Changing a minibinder against a DUF2141 domain-containing protein

The target is a DUF2141 domain-containing protein from an unclassified Acidovorax.

Target sequence: MARAHAADVRVGIENLPTVPSRIFVAVYDSAETMKSNTPLRTEITGAQGDPTVVSFRDLPAGTYAFVAFADENSNGKLDTNLVGMPTERYGFSNNVMGLFGPPDFNAASVQVPDQPKSISIKLR

Starting binder sequence: NELRRIMMMIMEMLRMMYHMLWRMDMSGAFRLALKRRERERRGGNEEDEEEERRIMEMMEILQMMRDILMEMYREVKREYEEQ

The predicted pose of the binder on its target:
Amino acid sequence: MARAHAADVRVGIENLPTVPSRIFVAVYDSAETMKSNTPLRTEITGAQGDPTVVSFRDLPAGTYAFVAFADENSNGKLDTNLVGMPTERYGFSNNVMGLFGPPDFNAASVQVPDQPKSISIKLR
Amino acid sequence: NELRRIMMMIMEMLRMMYHMLWRMDMSGAFRLALKRRERERRGGNEEDEEEERRIMEMMEILQMMRDILMEMYREVKREYEEQ
């Protein structure tokens, strides 16, 4: 009999761009890796309606922060407005934002149990 | 109070600068993840170098703007405290 496995986490990404885009989701397992932007896992998917669901399979039980980021030109180049400033939408788990920086890991953290879990992230 | 309003405007502009800089970090991470998944080799070095240059130039501009805004904030804050 297989041991109880890590949970599958489904992340619903809301408020997507109205143009074709790719969605990048990163998972961090500590404040240090979040600050250094060295994610434990990443997933990339094409936007397929609002919401678009991104799944992480076999995520060990623990505490994680998730970030979602939409790239509208789908080639990995920076999306910019008419004056050349970056415009990509993004969001963090718990839908938190920092005042003058990314939110703290604790503010964005969610508990992942040893059973399936769903969360949502609203892009802004 | 006019000085207070100016300080709040500068703080909002600084918050906007943060958002732009964070987007540039995430764009870099996204680009790296794309390379690992798609394993693209055709013309990649030249395109990657040009995009990296664009990002570095944009980051320099945004950092310079942030520094200017911080200096403006400090000056307005000083004037506000002297009232």
């Amino acid at each position: 009999m297989a041991r109880a496995h890590a949970a599958d986490v489904r992340v619903g990404i809301e408020n997507l761009p109205t143009v074709p885009s790719r969605i990048f989701v990163a998972v961090y397992d500590s404040a240090e890796t979040m600050k250094s932007n060295t994610p434990l896992r990443t997933e990339i998917t094409g936007a397929q309606g609002d919401p678009t669901v991104v799944s992480f399979r076999d995520l060990p039980a623990g505490t994680y922060a998730f970030v979602a980021f939409a790239d509208e030109n789908s080639n990995g180049k920076l999306d910019t407005n008419l004056v050349g400033m970056p415009t990509e939408r993004y969001g963090f788990s718990n839908n938190v934002m920092g005042l003058f920086g990314p939110p703290d890991f604790n503010a964005a953290s969610v508990q992942v149990p040893d059973q399936p879990k769903s969360i949502s992230i609203k892009l802004r | 109070n006019e000085l207070r309003r100016i300080m709040m405007m500068i703080m909002e502009m600084l918050r906007m600068m943060y958002h732009m800089l964070w987007r540039m970090d995430m764009s870099g991470a996204f680009r790296l993840a794309l390379k690992r998944r798609e394993r693209e080799r055709r013309g990649g070095n030249e395109e990657d170098e040009e995009e990296e240059r664009r990002i570095m130039e944009m980051m320099e501009i945004l950092q310079m703007m942030r520094d200017i805004l911080m200096e403006m904030y400090r000056e307005v804050k000083r004037e506000y405290e002297e009232q």

All structures and all shifts in binding described here come from computation, and none has been checked by experiment.

1. The first mutant changes binder glutamate 38 to aspartate and methionine 65 to leucine. Glu38, in helix 1, grazes target Arg22, while Met65, in helix 2, has no lasting contact. What follows?

Prediction: The pair is harmless, and the starting design remains the parent sequence. Neither new residue holds a target contact, so these conservative changes probably have little to disturb.

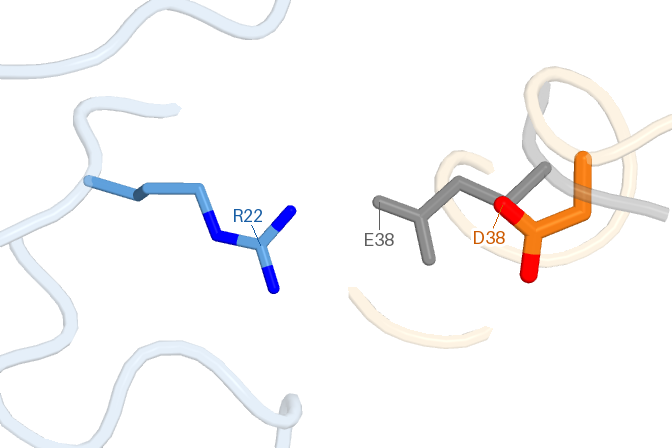
Binder glutamate 38 to aspartate near target Arg22, with the old side chain gray, the new one orange and the target blue. Throughout, dashed lines are the polar contacts of just the one model drawn; the discussion ignores those that don't recur across predictions.

2. Binder alanine 33 changes to proline and arginine 54 to tyrosine. Ala33 rests against target strand residues Phe24 and Ile44, and Arg54 brushes Thr80. How does the mutant fare?

Prediction: It is inferior by the score and is dropped. No reliable binding pose emerges. Proline may distort helix 1 where it meets the target, although Tyr54 could also contribute.

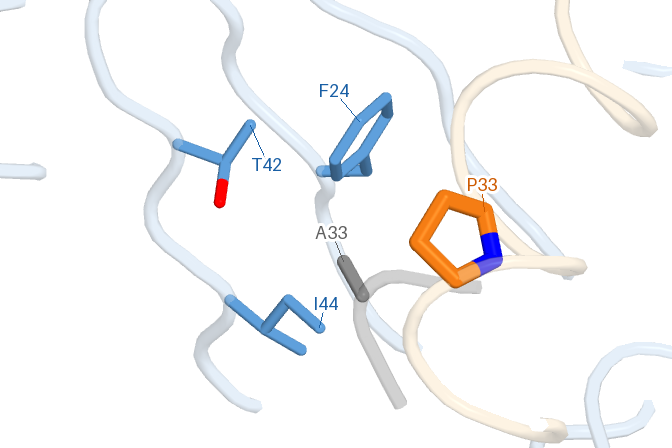
Binder alanine 33 to proline, overlaid on the parent pose, with target Phe24, Thr42 and Ile44.

3. Binder methionine 11 changes to glutamine and glutamate 38 to tyrosine. Met11 lies against the target's loop residue Phe100, and Glu38 skims Arg22. What is the effect?

Prediction: The score is essentially level, and the parent sequence stays. Gln11 still meets Phe100, while Tyr38 finds no stable partner. Both ends of helix 1 appear tolerant.

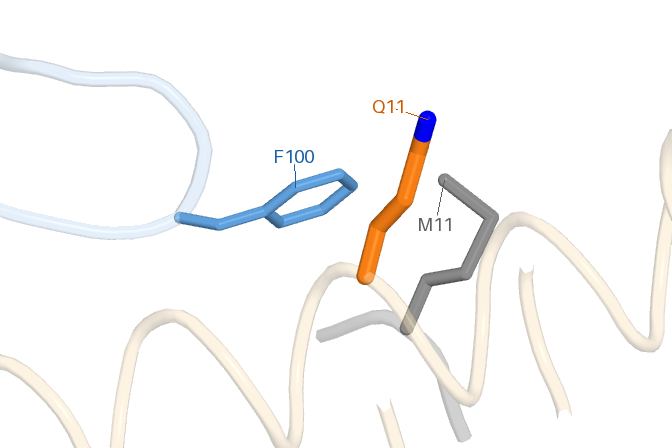
Binder methionine 11 to glutamine, with target Phe100.

4. Binder phenylalanine 30 changes to methionine and methionine 70 to glutamate. Phe30 contacts target Arg22, Phe24, Ile44, Asp71 and Gly76, whereas Met70 has no steady partner. How does the interface respond?

Prediction: The modelled interface improves greatly, and this mutant becomes the parent sequence. Met30 retains Phe24, Ile44 and Asp71. Glu70 forms a salt bridge with target Lys35 and leans on Phe100, and binder His19 gains a hydrogen bond to the Phe100 backbone. Flexible methionine may fit better than a rigid ring, and Glu70 may help engage helix 2, but their shares cannot be separated.

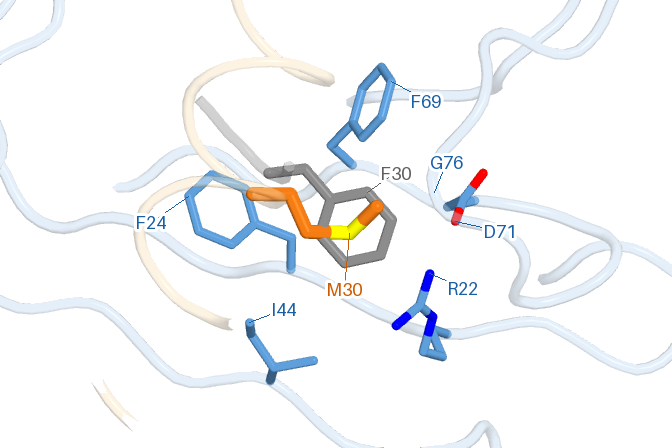
Binder phenylalanine 30 to methionine, with target Arg22, Phe24, Ile44, Phe69, Asp71 and Gly76.

5. Binder methionine 26 changes to lysine and arginine 37 to tyrosine. Met26 sits against target Phe24, Val67 and Phe69, while Arg37 hydrogen-bonds to Thr42 and contacts Ile44. What happens?

Prediction: The pair is very harmful and is discarded. Lys26 keeps Phe69 and hydrogen-bonds to target Tyr28, but leaves Phe24 and Val67. Tyr37 merely grazes Ile44. The cost could come from a positive charge on a hydrophobic patch, the lost bonds to Thr42, or both.

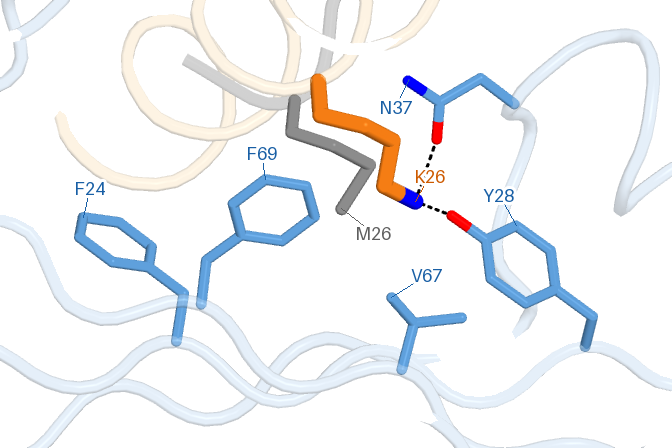
Binder methionine 26 to lysine, with target Phe24, Tyr28, Asn37, Val67 and Phe69.

6. Binder tryptophan 22, in the middle of helix 1, changes to methionine. Its ring contacts target Val67, Tyr90, Phe92 and Pro102. How does this mutant compare?

Prediction: The modelled interface deteriorates, so Trp22 stays. Met22 reaches only Pro102, and binder His19 loses its bond to the Phe100 backbone. A slender side chain probably cannot fill the space that the broad indole ring occupies.

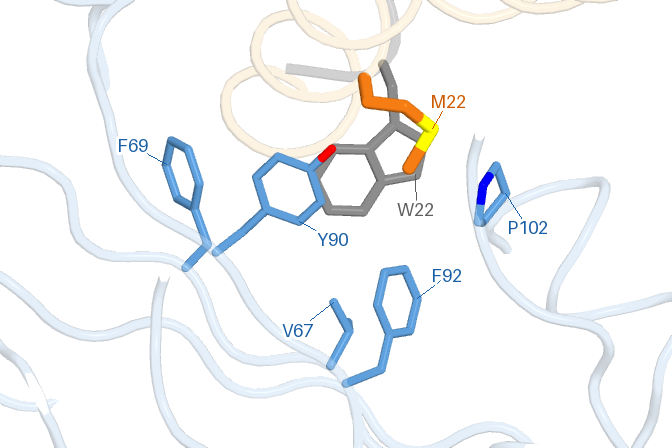
Binder tryptophan 22 to methionine, with target Val67, Phe69, Tyr90, Phe92 and Pro102.

7. Binder arginine 66, in helix 2 and in faint contact with target Lys35, changes to lysine. What does that do?

Prediction: The change is harmless but is not carried forward. Lys66 has the same charge and the same faint contact, which likely explains the level result, even though binder Asp67 loses its salt bridge to Lys35.

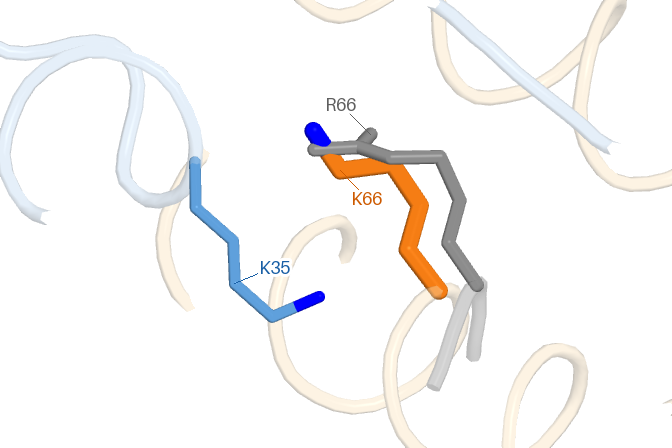
Binder arginine 66 to lysine, with target Lys35.

8. Binder tryptophan 22 changes to isoleucine and alanine 33 to asparagine. Trp22 lies among target Val67, Tyr90, Phe92 and Pro102, and Ala33 lightly meets Phe24, Thr42 and Ile44. What is the result?

Prediction: By the score, the mutant is far inferior, and the parent sequence stands. Ile22 keeps only Tyr90. Asn33 contacts Phe24 and Ile44 and hydrogen-bonds to Thr42, while binder Arg37 loses its bond to that residue's backbone. Losing the indole probably hurts again, though Asn33 may add to the cost.

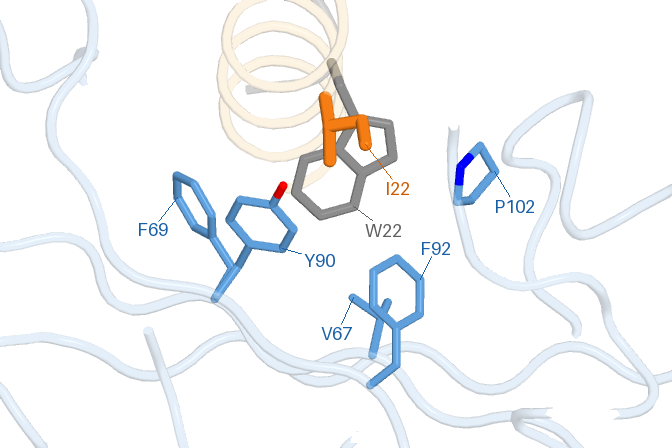
Binder tryptophan 22 to isoleucine, with target Val67, Phe69, Tyr90, Phe92 and Pro102.

9. Binder alanine 29, which rests on target Phe24, changes to phenylalanine. How is the larger side chain received?

Prediction: The modelled interface is about as good as before, and Ala29 is retained. Phe29 contacts target Asn37, Pro39 and Thr42 instead of Phe24. The ring seems to find room, trading contacts without a net gain.

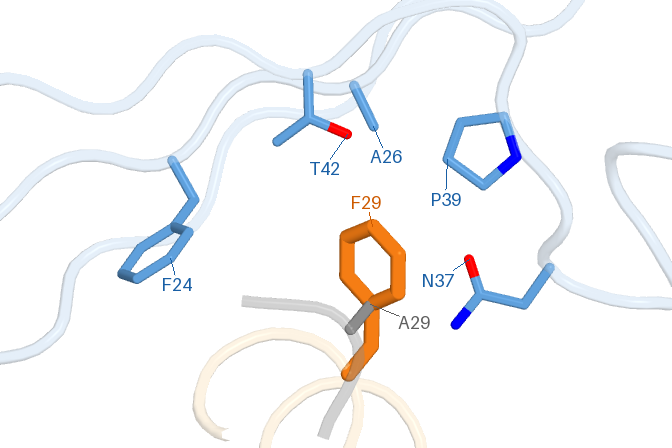
Binder alanine 29 to phenylalanine, with target Phe24, Ala26, Asn37, Pro39 and Thr42.

10. In helix 2, binder methionine 59 changes to lysine and aspartate 67 to serine. Met59 touches target Asn37, and Asp67 forms a salt bridge with Lys35. What follows?

Prediction: Together they are very harmful, and neither is kept. Both new residues lack steady target contacts, and binder Asp25 loses its hydrogen bond to Asn37. Removing an acid and adding a base near target Lys35 may loosen helix 2, but neither change is tested alone.

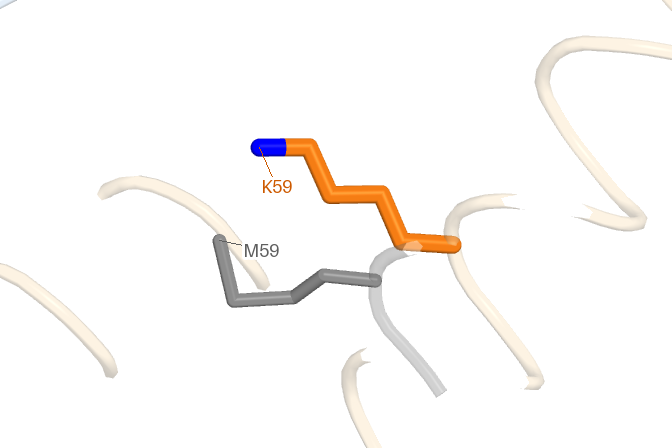
Binder methionine 59 to lysine, with the old binder overlaid on the new pose and no target residue near enough to draw.

11. Binder alanine 33 changes to arginine and tyrosine 73 to leucine. Ala33 sits close to target Phe24, Thr42 and Ile44, and Tyr73, in helix 2, lies against Phe100. How does the mutant fare?

Prediction: It is much inferior by the score and is set aside. The complex cannot be modelled with confidence, so the new contacts are unknown. Arginine may crowd the target's strands, and leucine may cover Phe100 less well than an aromatic ring.

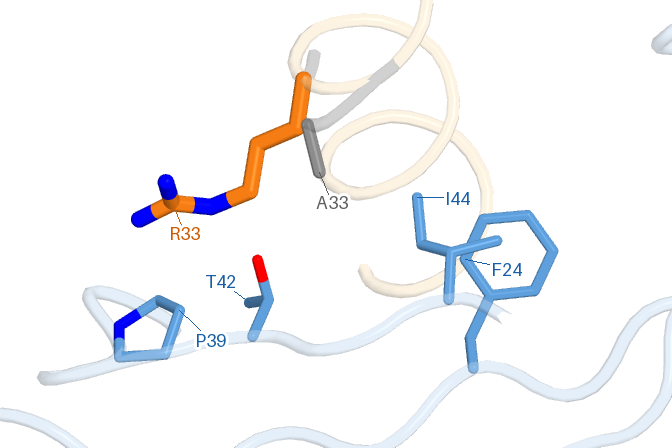
Binder alanine 33 to arginine, with target Phe24, Pro39, Thr42 and Ile44.

12. Binder methionine 26 changes to glutamate and leucine 34 to valine. Met26 contacts target Phe24, Val67 and Phe69, and Leu34 contacts Ile44. What is the effect?

Prediction: The pair is harmless, leaving the parent sequence in place. Glu26 keeps Phe69 and hydrogen-bonds to target Asn37, while Val34 only brushes Arg22 and Ile44. The new bond may offset lost packing. Position 26 therefore need not be hydrophobic, and charge alone seems insufficient to explain mutant 5.

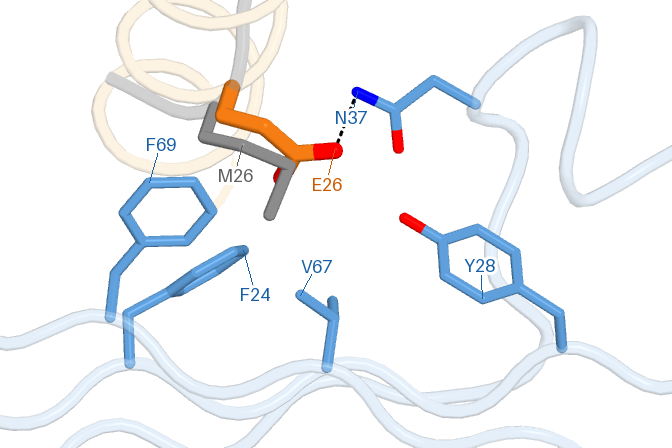
Binder methionine 26 to glutamate, with target Phe24, Tyr28, Asn37, Val67 and Phe69.

13. Binder leucine 34, which lies against target Ile44, changes to phenylalanine. How does the interface respond?

Prediction: The mutant is superior by the score and becomes the parent sequence. Phe34 only skims Arg22 and Ile44, so its own contacts do not explain the gain. Elsewhere, binder Arg15 meets Leu99, His19 meets Tyr90 and Arg23 forms a salt bridge with Glu88, suggesting that helix 1 settles a little differently.

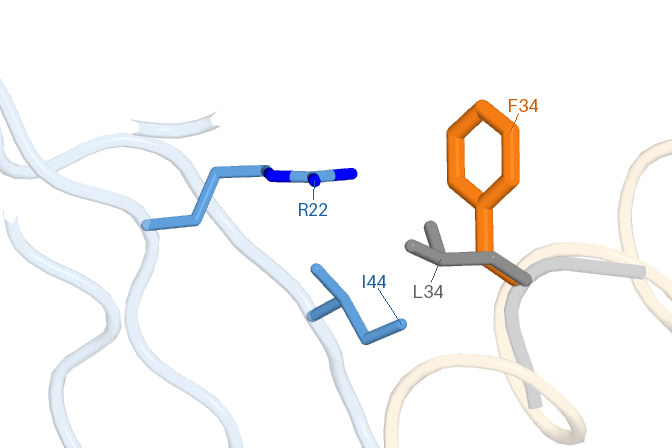
Binder leucine 34 to phenylalanine, with target Arg22 and Ile44.

14. Binder glutamine 63, in helix 2, changes to leucine. It lightly touches Lys35 and Ser36 in a target helix. What happens?

Prediction: The modelled interface deteriorates sharply, and Gln63 stays. Leu63 has no stable target contact, binder Arg15 loses its hydrogen bond to the Leu99 backbone, and Arg23 loses its salt bridge to Glu88. The light original contacts hardly explain so large a drop, but a hydrophobic residue may suit this polar spot poorly and shift the pose.

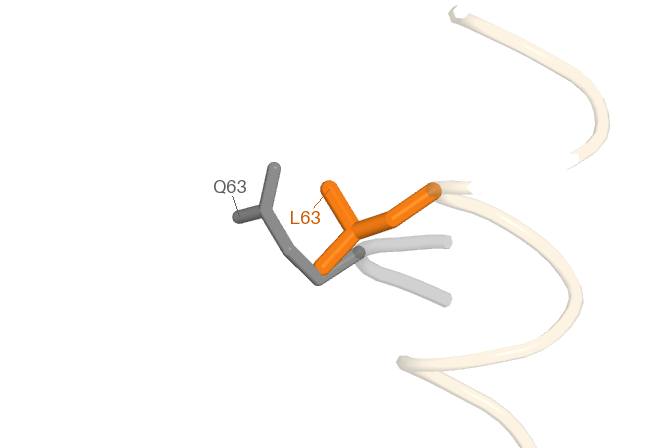
Binder glutamine 63 to leucine, with the old binder overlaid on the new pose and no target residue near enough to draw.

15. Binder serine 27 changes to arginine and glutamate 70 to lysine. Ser27 grazes target Gly76, while Glu70 pairs with Lys35 and touches Phe100. What is the result?

Prediction: The pair is helpful and is carried into the parent sequence. Arg27 reaches across to target Phe69 and forms a salt bridge with Glu88. Lys70 keeps Phe100 but gives up Lys35. Arg27 plausibly supplies the gain, although it is not tested alone, and the salt bridge from position 70 appears dispensable.

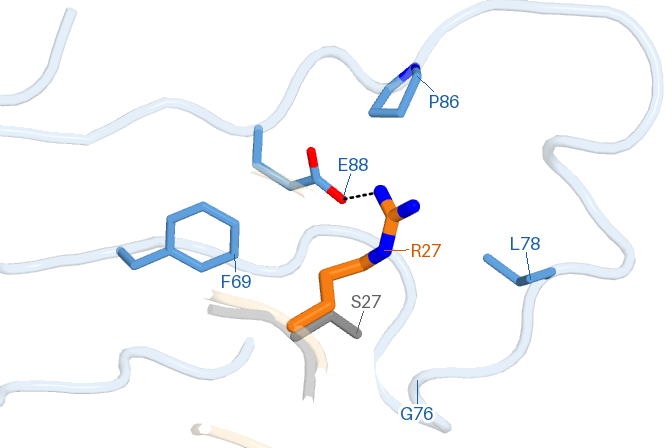
Binder serine 27 to arginine, with target Phe69, Gly76, Leu78, Pro86 and Glu88.

16. Binder phenylalanine 34 changes to leucine and aspartate 67 to glutamate. Phe34 now rests on target Ile44, and Asp67 forms a salt bridge with Lys35. How does this mutant compare?

Prediction: The score hardly moves, and the parent sequence is retained. Leu34 still contacts Ile44, and Glu67 keeps the salt bridge while lying against Lys35. Preserved chemistry probably explains the tie, which also suggests that phenylalanine is not essential at 34.

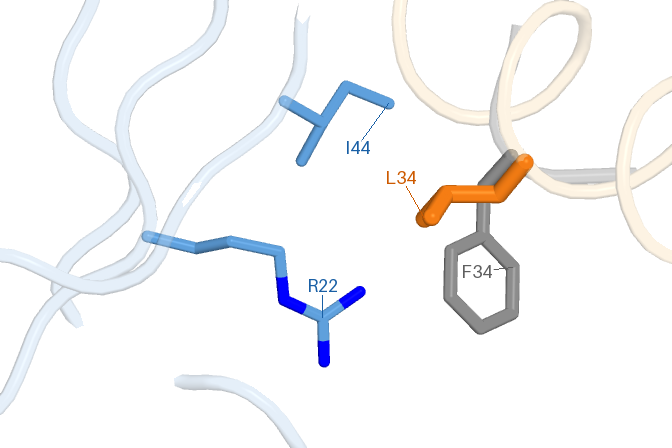
Binder phenylalanine 34 to leucine, with target Arg22 and Ile44.

The best design overall is mutant 15, which is far superior to the start by the score and has a confidently modelled interface. It differs from the start at Arg27, Met30, Phe34 and Lys70.

Final binder sequence: NELRRIMMMIMEMLRMMYHMLWRMDMRGAMRLAFKRRERERRGGNEEDEEEERRIMEMMEILQMMRDILKEMYREVKREYEEQ

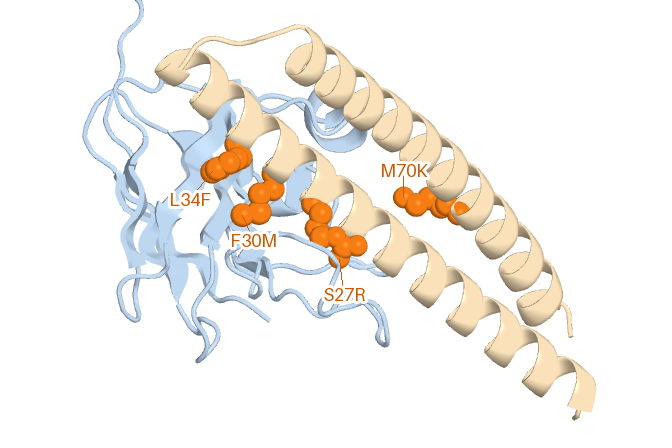
The final complex, with the target pale blue, the binder pale orange and side chains that differ from the start as orange spheres.

For this target, the predictions favor a binder whose first helix covers the hydrophobic strand surface. Position 22 is best served by tryptophan against target Phe69, Tyr90, Phe92 and Pro102. Binder Met26, Met30, a small Ala33 and leucine or phenylalanine at 34 extend the cover across Phe24 and Ile44, though glutamate is tolerated at 26. Around this core, binder His19 hydrogen-bonds to Tyr90, Arg23 and Arg27 engage Glu88, and Arg15, Tyr18, Lys70 and Tyr73 surround Phe100. In helix 2, the predictions favor polar Gln63 and an acid at 67 facing target Lys35, with Met59 beside Asn37.

The clearest things to avoid are a smaller aliphatic side chain at 22 and leucine at 63. Evidence from paired changes also argues, less firmly, against proline or larger polar residues at 33, Lys26 with Tyr37, Lys59 with Ser67, and leucine at 73.